# A minibinder at the helix and strand edge of a KTSC domain protein

The starting design was an 83-residue minibinder that laid a helix and a strand against its target, a KTSC domain-containing protein from Saprospiraceae.

Target sequence: MRLLGTVPHQNALISVFKSNNKISIKIEVGPFEQHYKFLETEHLYDFESVKRFIDEEFISHSYAVFDQMNLKYQSICEQL

Starting design: SEERIKRIFRQLAELQQPLVDFFAFQGSDSMNTLRFPRLGLTFDLFRRDNGDRPEAVFRLTRGDRVWELTLAEDGSSRFRRVQ

The two are predicted to dock like this:
Amino acid sequence: MRLLGTVPHQNALISVFKSNNKISIKIEVGPFEQHYKFLETEHLYDFESVKRFIDEEFISHSYAVFDQMNLKYQSICEQL
Amino acid sequence: SEERIKRIFRQLAELQQPLVDFFAFQGSDSMNTLRFPRLGLTFDLFRRDNGDRPEAVFRLTRGDRVWELTLAEDGSSRFRRVQ
């Protein structure tokens, strides 16, 4: 797995990896992580194309998910 | 207990429900993962093709235990412990 680059964004660190024919996007905020893995395509194959894919809508969705992970965190801990 | 795991499953599945449609066209190798490293908990969403009918699969992993919830196009679901 090879790191193609990182994209800092406010409270998040976004890392883009490539392994074989797959693109991986790792997003880290505090104690939480989101990972997105895609097959490489003509539209998602290098750092610049992935940066275009990681637009405002994508990031906004990811932040909303992190907010919910944080809200549910204590409940999840208590149920484990 | 299995009931606690199902409750966690529902909480996490709600977070990823919009993603099911968003990533449906990415193919069977596409995956979205939520991780709670401090809890040793991993929650995957991926698409599985059963011949001509794709299914959304949610998978919860903690240690060596694995559970899956499979959603079919007709709205039916199937929950099982895989490992």
């Amino acid at each position: 797995m090879r790191l193609l680059g990182t994209v800092p964004h406010q409270n998040a660190l976004i890392s883009v990896f490539k392994s074989n024919n797959k693109i991986s996007i790792k997003i880290e905020v505090g104690p939480f992580e989101q990972h997105y893995k895609f097959l490489e395509t003509e539209h998602l194959y290098d750092f610049e194309s992935v940066k275009r894919f990681i637009d405002e809508e994508f990031i906004s969705h990811s932040y909303a998910v992190f907010d919910q992970m944080n809200l549910k965190y204590q409940s999840i801990c208590e149920q484990l | 207990s299995e009931e606690r795991i199902k409750r966690i499953f529902r909480q996490l599945a709600e977070l990823q429900q919009p993603l099911v449609d968003f990533f449906a066209f990415q193919g069977s190798d596409s995956m979205n993962t939520l991780r709670f490293p401090r809890l040793g908990l991993t929650f995957d969403l991926f698409r599985r093709d059963n011949g001509d009918r794709p299914e959304a699969v949610f998978r919860l992993t903690r240690g060596d235990r694995v559970w899956e919830l499979t959603l079919a196009e007709d709205g039916s679901s199937r929950f099982r412990r895989v490992q």

All structures and effects described here were computed by a predictive model, not measured, and real binding may differ.

The binder's first helix ran along a target helix. Its early turns, including Arg4, Ile8 and Gln11, met target Gln79, while Leu19, Phe22 and Phe23 reached a patch of rings formed by target Tyr36, Phe38, Phe58 and His61. The binder's first strand paired with a target strand through backbone hydrogen bonds from Met31, Thr33 and Arg35 to target Lys37, His35 and Glu33. Just beyond, binder Phe36 and Leu39 gathered around target Tyr73.

Each mutant was made from the baseline, meaning the best binder design up to that point.

## The helix face and the paired strand

Predicted binding to the target with leucine in place of Ile8 was essentially unchanged. Isoleucine had rested on target Gln79 and Leu80, whereas leucine lay against Ile76 and Gln79. Some other contacts dropped away, including the hydrogen bond from binder Gln11 to target Gln79, but a hydrophobic side chain of equal size seemed an adequate substitute. The baseline kept Ile8.

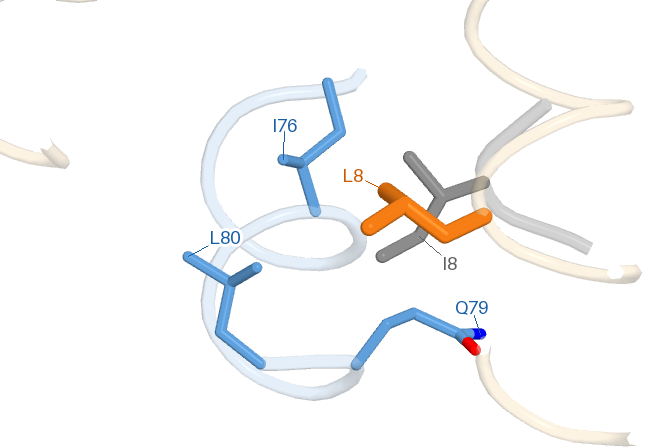
Leucine (orange) in place of binder Ile8 (gray), with target Ile76, Gln79 and Leu80 in blue. Each close-up shows one of several predicted models, with close polar atoms joined by dashes; the text goes by what most predictions agree on, which may be fewer bonds.

Against the target, tryptophan in place of Phe22 made for about as good a binder in the prediction. Phenylalanine had leaned on target Phe58, while the larger indole found no lasting partner, and binder Leu19 left target His61. The contacts did not explain why these losses cost so little. The mutation was not kept.

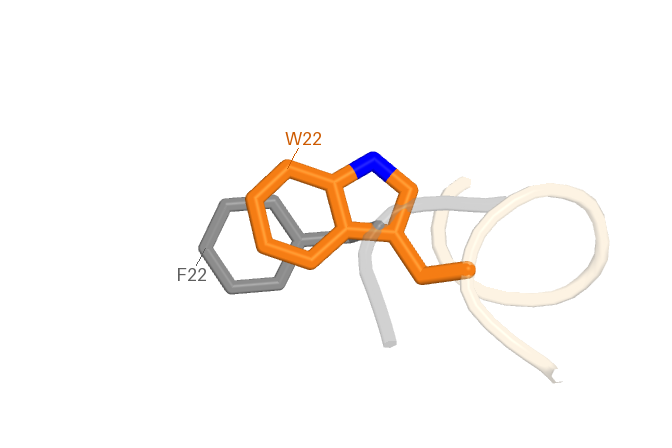
Tryptophan in place of binder Phe22, with the old binder laid onto the new pose.

Threonine in place of Arg4, together with histidine in place of Thr33, was predicted to be strongly unfavorable. Arg4 had lain against target Gln79, and Thr33 had both paired with and touched target His35. The mutant could not be placed on the target with confidence, so there were no new contacts to interpret, and neither mutation could be blamed alone.

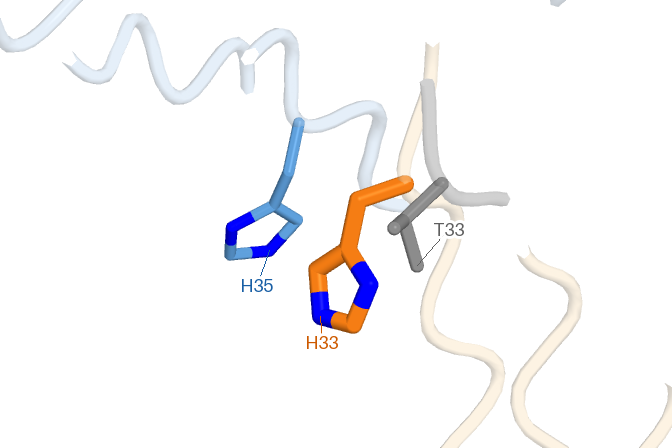
Histidine in place of binder Thr33 beside target His35, with the mutant laid onto the earlier pose.

Phenylalanine in place of Ile8, with threonine in place of Leu15, left a much weaker predicted binder. No reliable arrangement of the complex emerged. A rigid ring may have fitted poorly beside target Gln79 and Leu80, and the small, polar threonine may have failed to replace leucine against target Gln68, Met69 and Lys72.

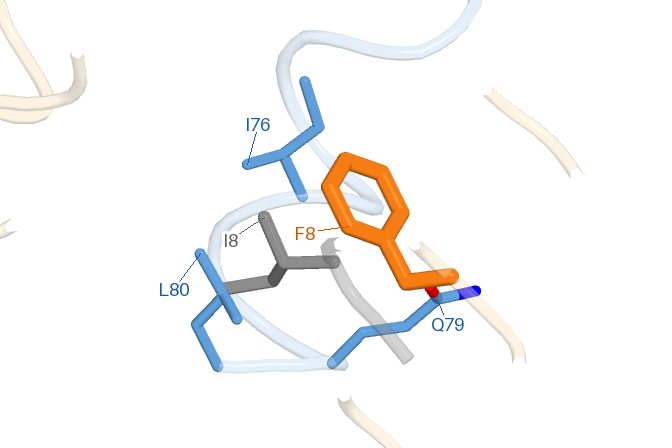
Phenylalanine in place of binder Ile8, with target Ile76, Gln79 and Leu80.

When glutamine was put in place of Ile8, expected binding went sharply down. This single mutation was enough to leave the binder's position uncertain. Since leucine had been tolerated, a likely reading is that the site near target Leu80 needed a nonpolar side chain. An amide is costly to remove from water unless it finds hydrogen-bond partners.

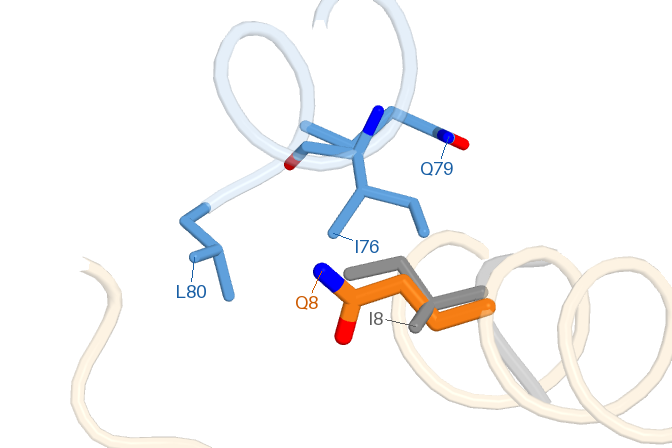
Glutamine in place of binder Ile8, laid onto the earlier pose near target Ile76, Gln79 and Leu80.

## The sheet and the start of the helix

When alanine was introduced in place of Leu41, binding was predicted to weaken. This leucine, on the binder's second strand, had only grazed target Ile76 and Leu80, and alanine made no consistent contact. Elsewhere, binder Leu19 and Thr33 lost their packing against target His61 and His35, respectively. Leu41 may therefore have supported the interface indirectly, by filling out the binder's own core.

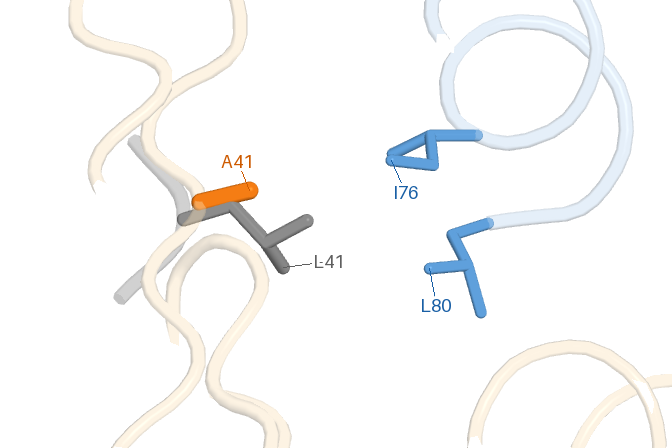
Alanine in place of binder Leu41, with target Ile76 and Leu80.

Computed binding with tyrosine in place of both Asn32 and Thr33 was reduced. Tyr32 still met target Tyr36, and Tyr33 kept its backbone pairing and packing with target His35 while adding a hydrogen bond to it. Binder Leu19 lost target His61, but that had also happened in neutral mutants. The contacts thus offered no clear cause, and an extra hydrogen bond had not guaranteed a gain.

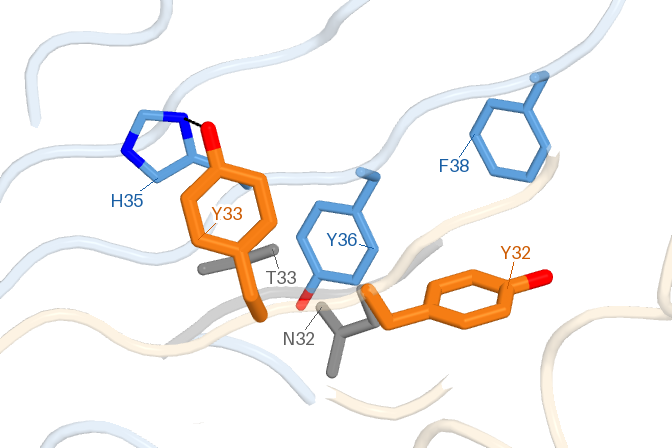
Tyrosines in place of binder Asn32 and Thr33, with target His35, Tyr36 and Phe38.

Glutamate in place of Arg4 made for a far worse binder in the model. Arginine had rested on target Gln79, and the mutant had no dependable placement. Reversing the charge near target Glu78 may have caused repulsion. Losing arginine's long, positive side chain could also have been enough, which would fit the earlier mutant carrying threonine here.

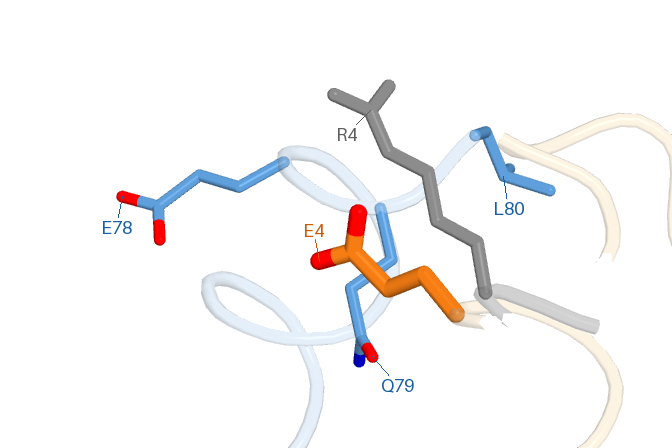
Glutamate in place of binder Arg4, laid onto the earlier pose near target Glu78, Gln79 and Leu80.

## The mid-helix, the first strand and its flanking loops

Tyrosine in place of Leu15, combined with aspartate in place of Thr33, was computed to be highly unfavorable. The model found no convincing way to seat this mutant. Tyrosine might have crowded the space leucine occupied against target Gln68, Met69 and Lys72. Aspartate, generally a poor strand former, might have disturbed the pairing with target His35.

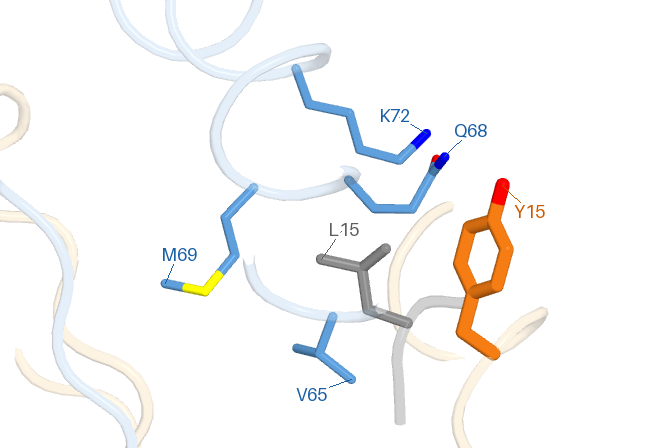
Tyrosine in place of binder Leu15, laid onto the earlier pose near target Val65, Gln68, Met69 and Lys72.

Threonine in place of Gln11, with glutamine in place of Pro37, left the binder much weaker in the prediction. Gln11 had hydrogen-bonded to target Ser75 and Gln79, but the shorter threonine kept only the Gln79 bond. In the loop, Gln37 gave up proline's packing on target Glu33 and merely brushed target Pro31 and Tyr73. Contacts shifted along the helix too, with binder Arg7 losing its hydrogen bond to target Gln79. Either a thinner polar network or a looser loop could have contributed.

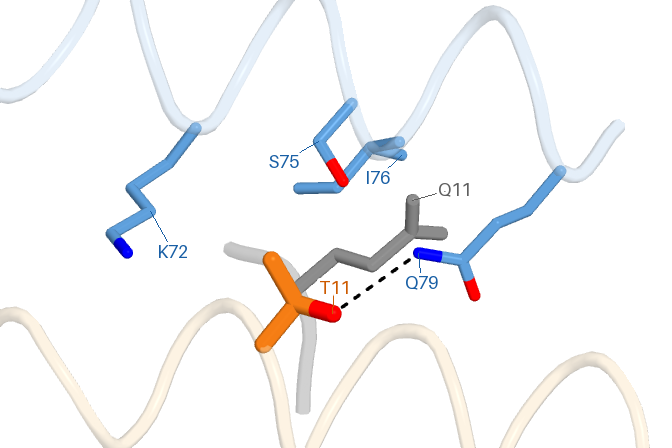
Threonine in place of binder Gln11 near target Lys72, Ser75, Ile76 and Gln79, with the old binder laid onto the new pose.

When glutamate was put in place of Ser30, predicted binding stayed about flat. Serine, in the loop before the first strand, had skimmed target Lys37, Phe38 and Leu39. Glutamate settled against target Phe38, though a charged side chain may gain little from an aromatic surface. The starting design remained the baseline.

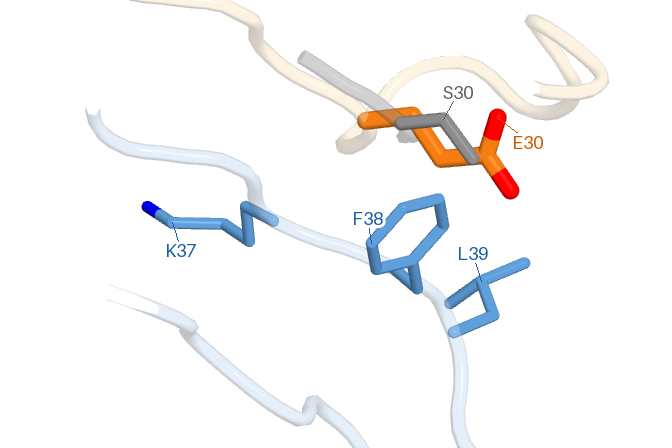
Glutamate in place of binder Ser30, with target Lys37, Phe38 and Leu39.

With tryptophan introduced in place of Leu15 and glutamate in place of Arg35, binding was expected to weaken greatly. Glu35 preserved the backbone hydrogen bond to target Glu33 but replaced a salt bridge with neighboring negative charges. Trp15 lay on target Val65 and Gln68, leaving Met69 and Lys72. Binder Glu14 also lost its salt bridge to target Lys72, and binder Gln11 its hydrogen bond to target Ser75. Repulsion and excess bulk were both plausible causes.

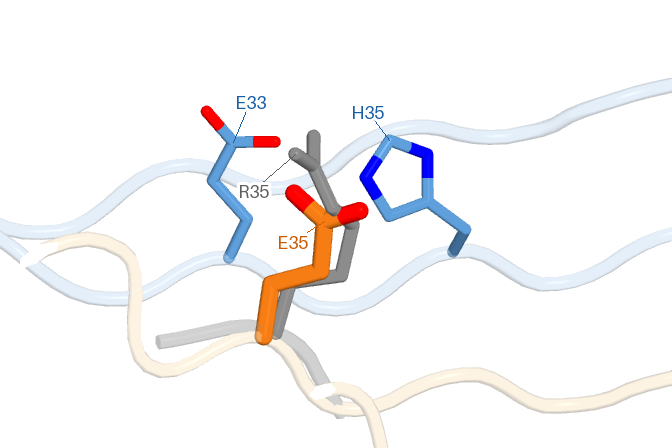
Glutamate in place of binder Arg35, with target Glu33 and His35.

Predicted binding with isoleucine in place of Asn32 was improved. Both side chains sat against target Tyr36, but isoleucine is nonpolar and branches at its beta carbon, a shape that favors strands. That may have suited the site better than asparagine or the tyrosine tried in a double mutant. Binder Phe22 also reached target Tyr36, while binder Leu15 and Leu19 let go of target Met69 and His61. This mutant became the baseline.

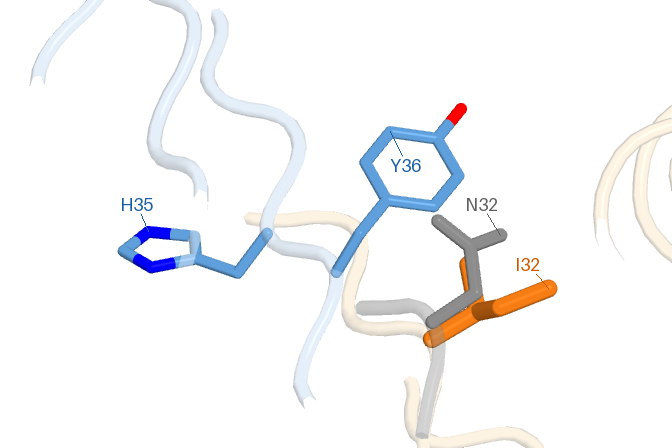
Isoleucine in place of binder Asn32, with target His35 and Tyr36.

Methionine in place of Gln26, with lysine in place of Arg38, made for a binder predicted to be about level with the new baseline. Met26 kept the contact with target Phe38 and extended to target Leu44 and Phe53. Lys38 lost arginine's hold on target Pro31 and scarcely reached target Tyr73. A gain and a loss may have cancelled, or both may have mattered little. Neither mutation was carried forward.

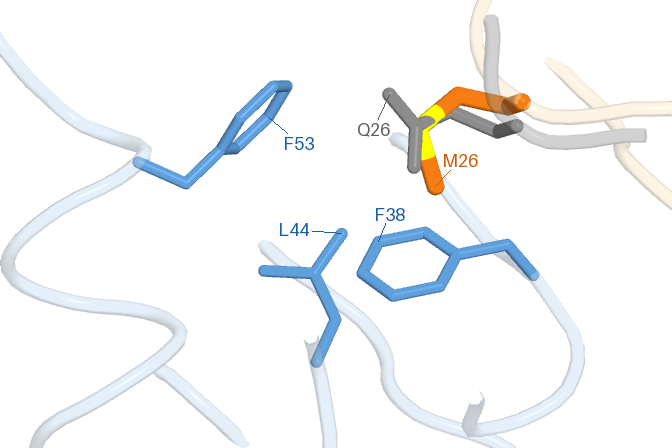
Methionine in place of binder Gln26, with target Phe38, Leu44 and Phe53.

Valine in place of Leu15, together with alanine in place of Ser30, was predicted to be favorable. Val15 retained target Gln68 but not Lys72, and Ala30 nestled against target Phe38, which serine had only brushed. Binder Leu19 regained target His61, Phe22 met target Glu57, and Phe23 reached target Phe53. Losses included binder Glu14's salt bridge and Phe22's contact with target Tyr36. Smaller side chains may have let the helix settle differently on the aromatic patch, although neither mutation was tested alone. Both joined Ile32 in the baseline.

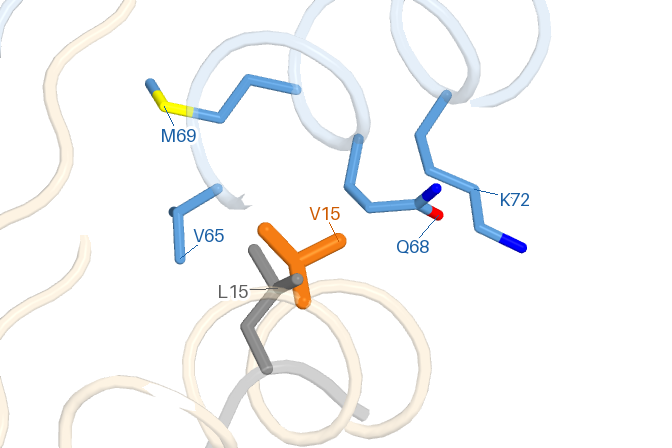
Valine in place of binder Leu15, with target Val65, Gln68, Met69 and Lys72.

## The outer helix turns and the strand's center

Leucine in place of both Ile8 and Phe22 left a roughly equally good binder in the model. Leu22 touched target Glu57, Phe58 and His61 just as phenylalanine had, suggesting that a ring was dispensable there. Ile8 had by now covered target Ile76, Gln79 and Leu80, whereas Leu8 rested on Ile76 and made a backbone hydrogen bond to Gln79. The baseline was retained.

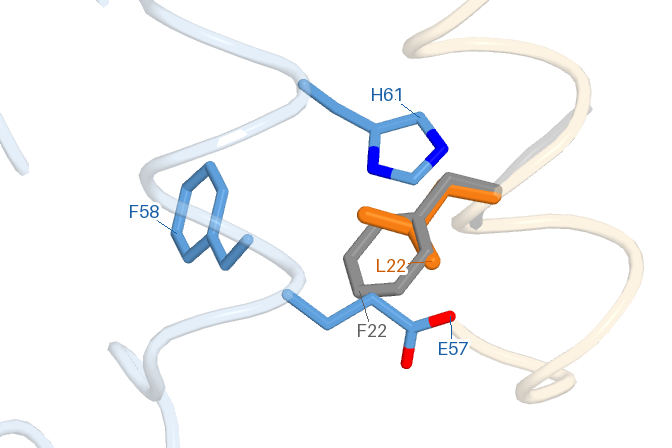
Leucine in place of binder Phe22, with target Glu57, Phe58 and His61.

When leucine in place of Ile8 was applied alone to this baseline, computed binding again stayed about flat. Leu8 made the same contacts as in the preceding mutant, and in both, binder Arg7 lost its hydrogen bond to target Gln79. The two isomers thus appeared interchangeable in the old background and the new, and Ile8 stayed.

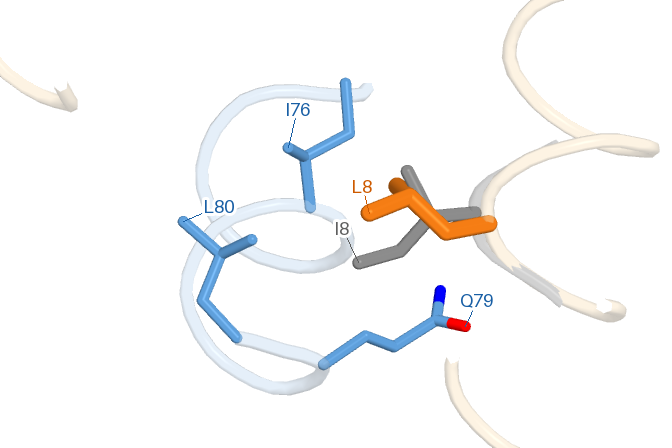
Leucine in place of binder Ile8, with target Ile76, Gln79 and Leu80.

When tyrosine was introduced in place of Ile8 and leucine in place of Thr33, binding was predicted to weaken severely. The complex was too uncertain for new contacts to be read. Tyrosine may have been too bulky against target Ile76, Gln79 and Leu80, or leucine may have supported the strand opposite target His35 less well than threonine. Both mutations were dropped.

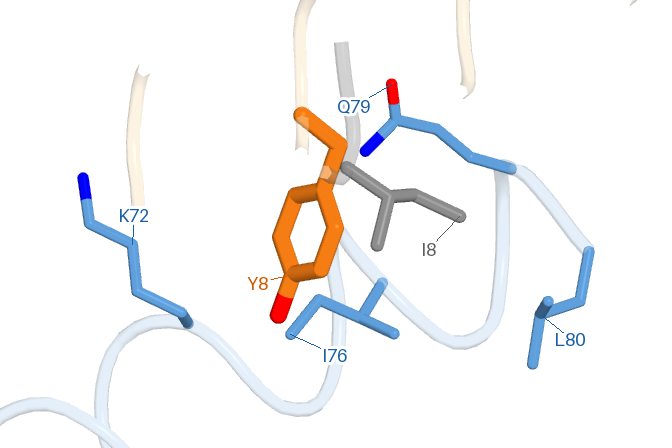
Tyrosine in place of binder Ile8, laid onto the earlier pose near target Lys72, Ile76, Gln79 and Leu80.

## The whole interface

The best design carried valine in place of Leu15, alanine in place of Ser30 and isoleucine in place of Asn32. It was predicted to be a far better binder than the start, with a confidently modelled interface.

Final design: SEERIKRIFRQLAEVQQPLVDFFAFQGSDAMITLRFPRLGLTFDLFRRDNGDRPEAVFRLTRGDRVWELTLAEDGSSRFRRVQ

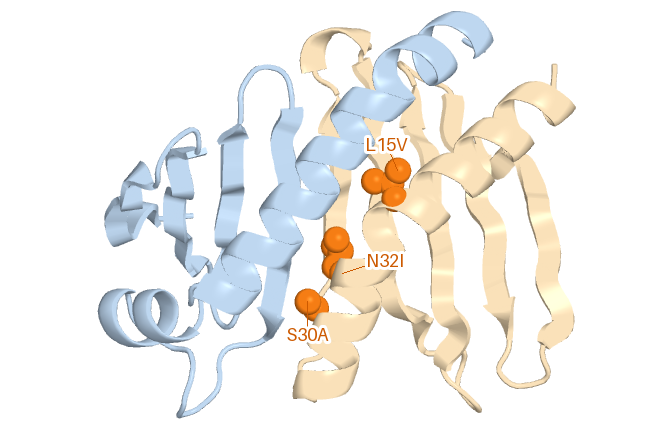
The final complex, with the target pale blue, the binder pale orange and the side chains that differ from the start as orange spheres.

Along the binder's helix, the predictions favored arginine at position 4 and isoleucine or leucine at 8, beside Gln11's hydrogen bonds to target Ser75 and Gln79. They favored a compact aliphatic residue at 15, with hydrophobic residues at 19, 22 and 23 covering the target's aromatic patch. Position 22 accepted several shapes.

Along the binder's strand, the favored design kept its backbone pairing, with a small Ala30 on target Phe38, a branched, nonpolar Ile32 on target Tyr36, Thr33 opposite target His35, and a positive Arg35 beside target Glu33. Binder Phe36 and Leu39 supplied further hydrophobic packing but were never varied.

The clearest things to avoid in the binder were glutamate at 4, glutamine at 8 and trimming Leu41 to alanine. The predictions also disfavored rings at 8 or 15 and the tested replacements of Gln11, Thr33, Arg35 and Pro37, though that evidence came only from paired mutations.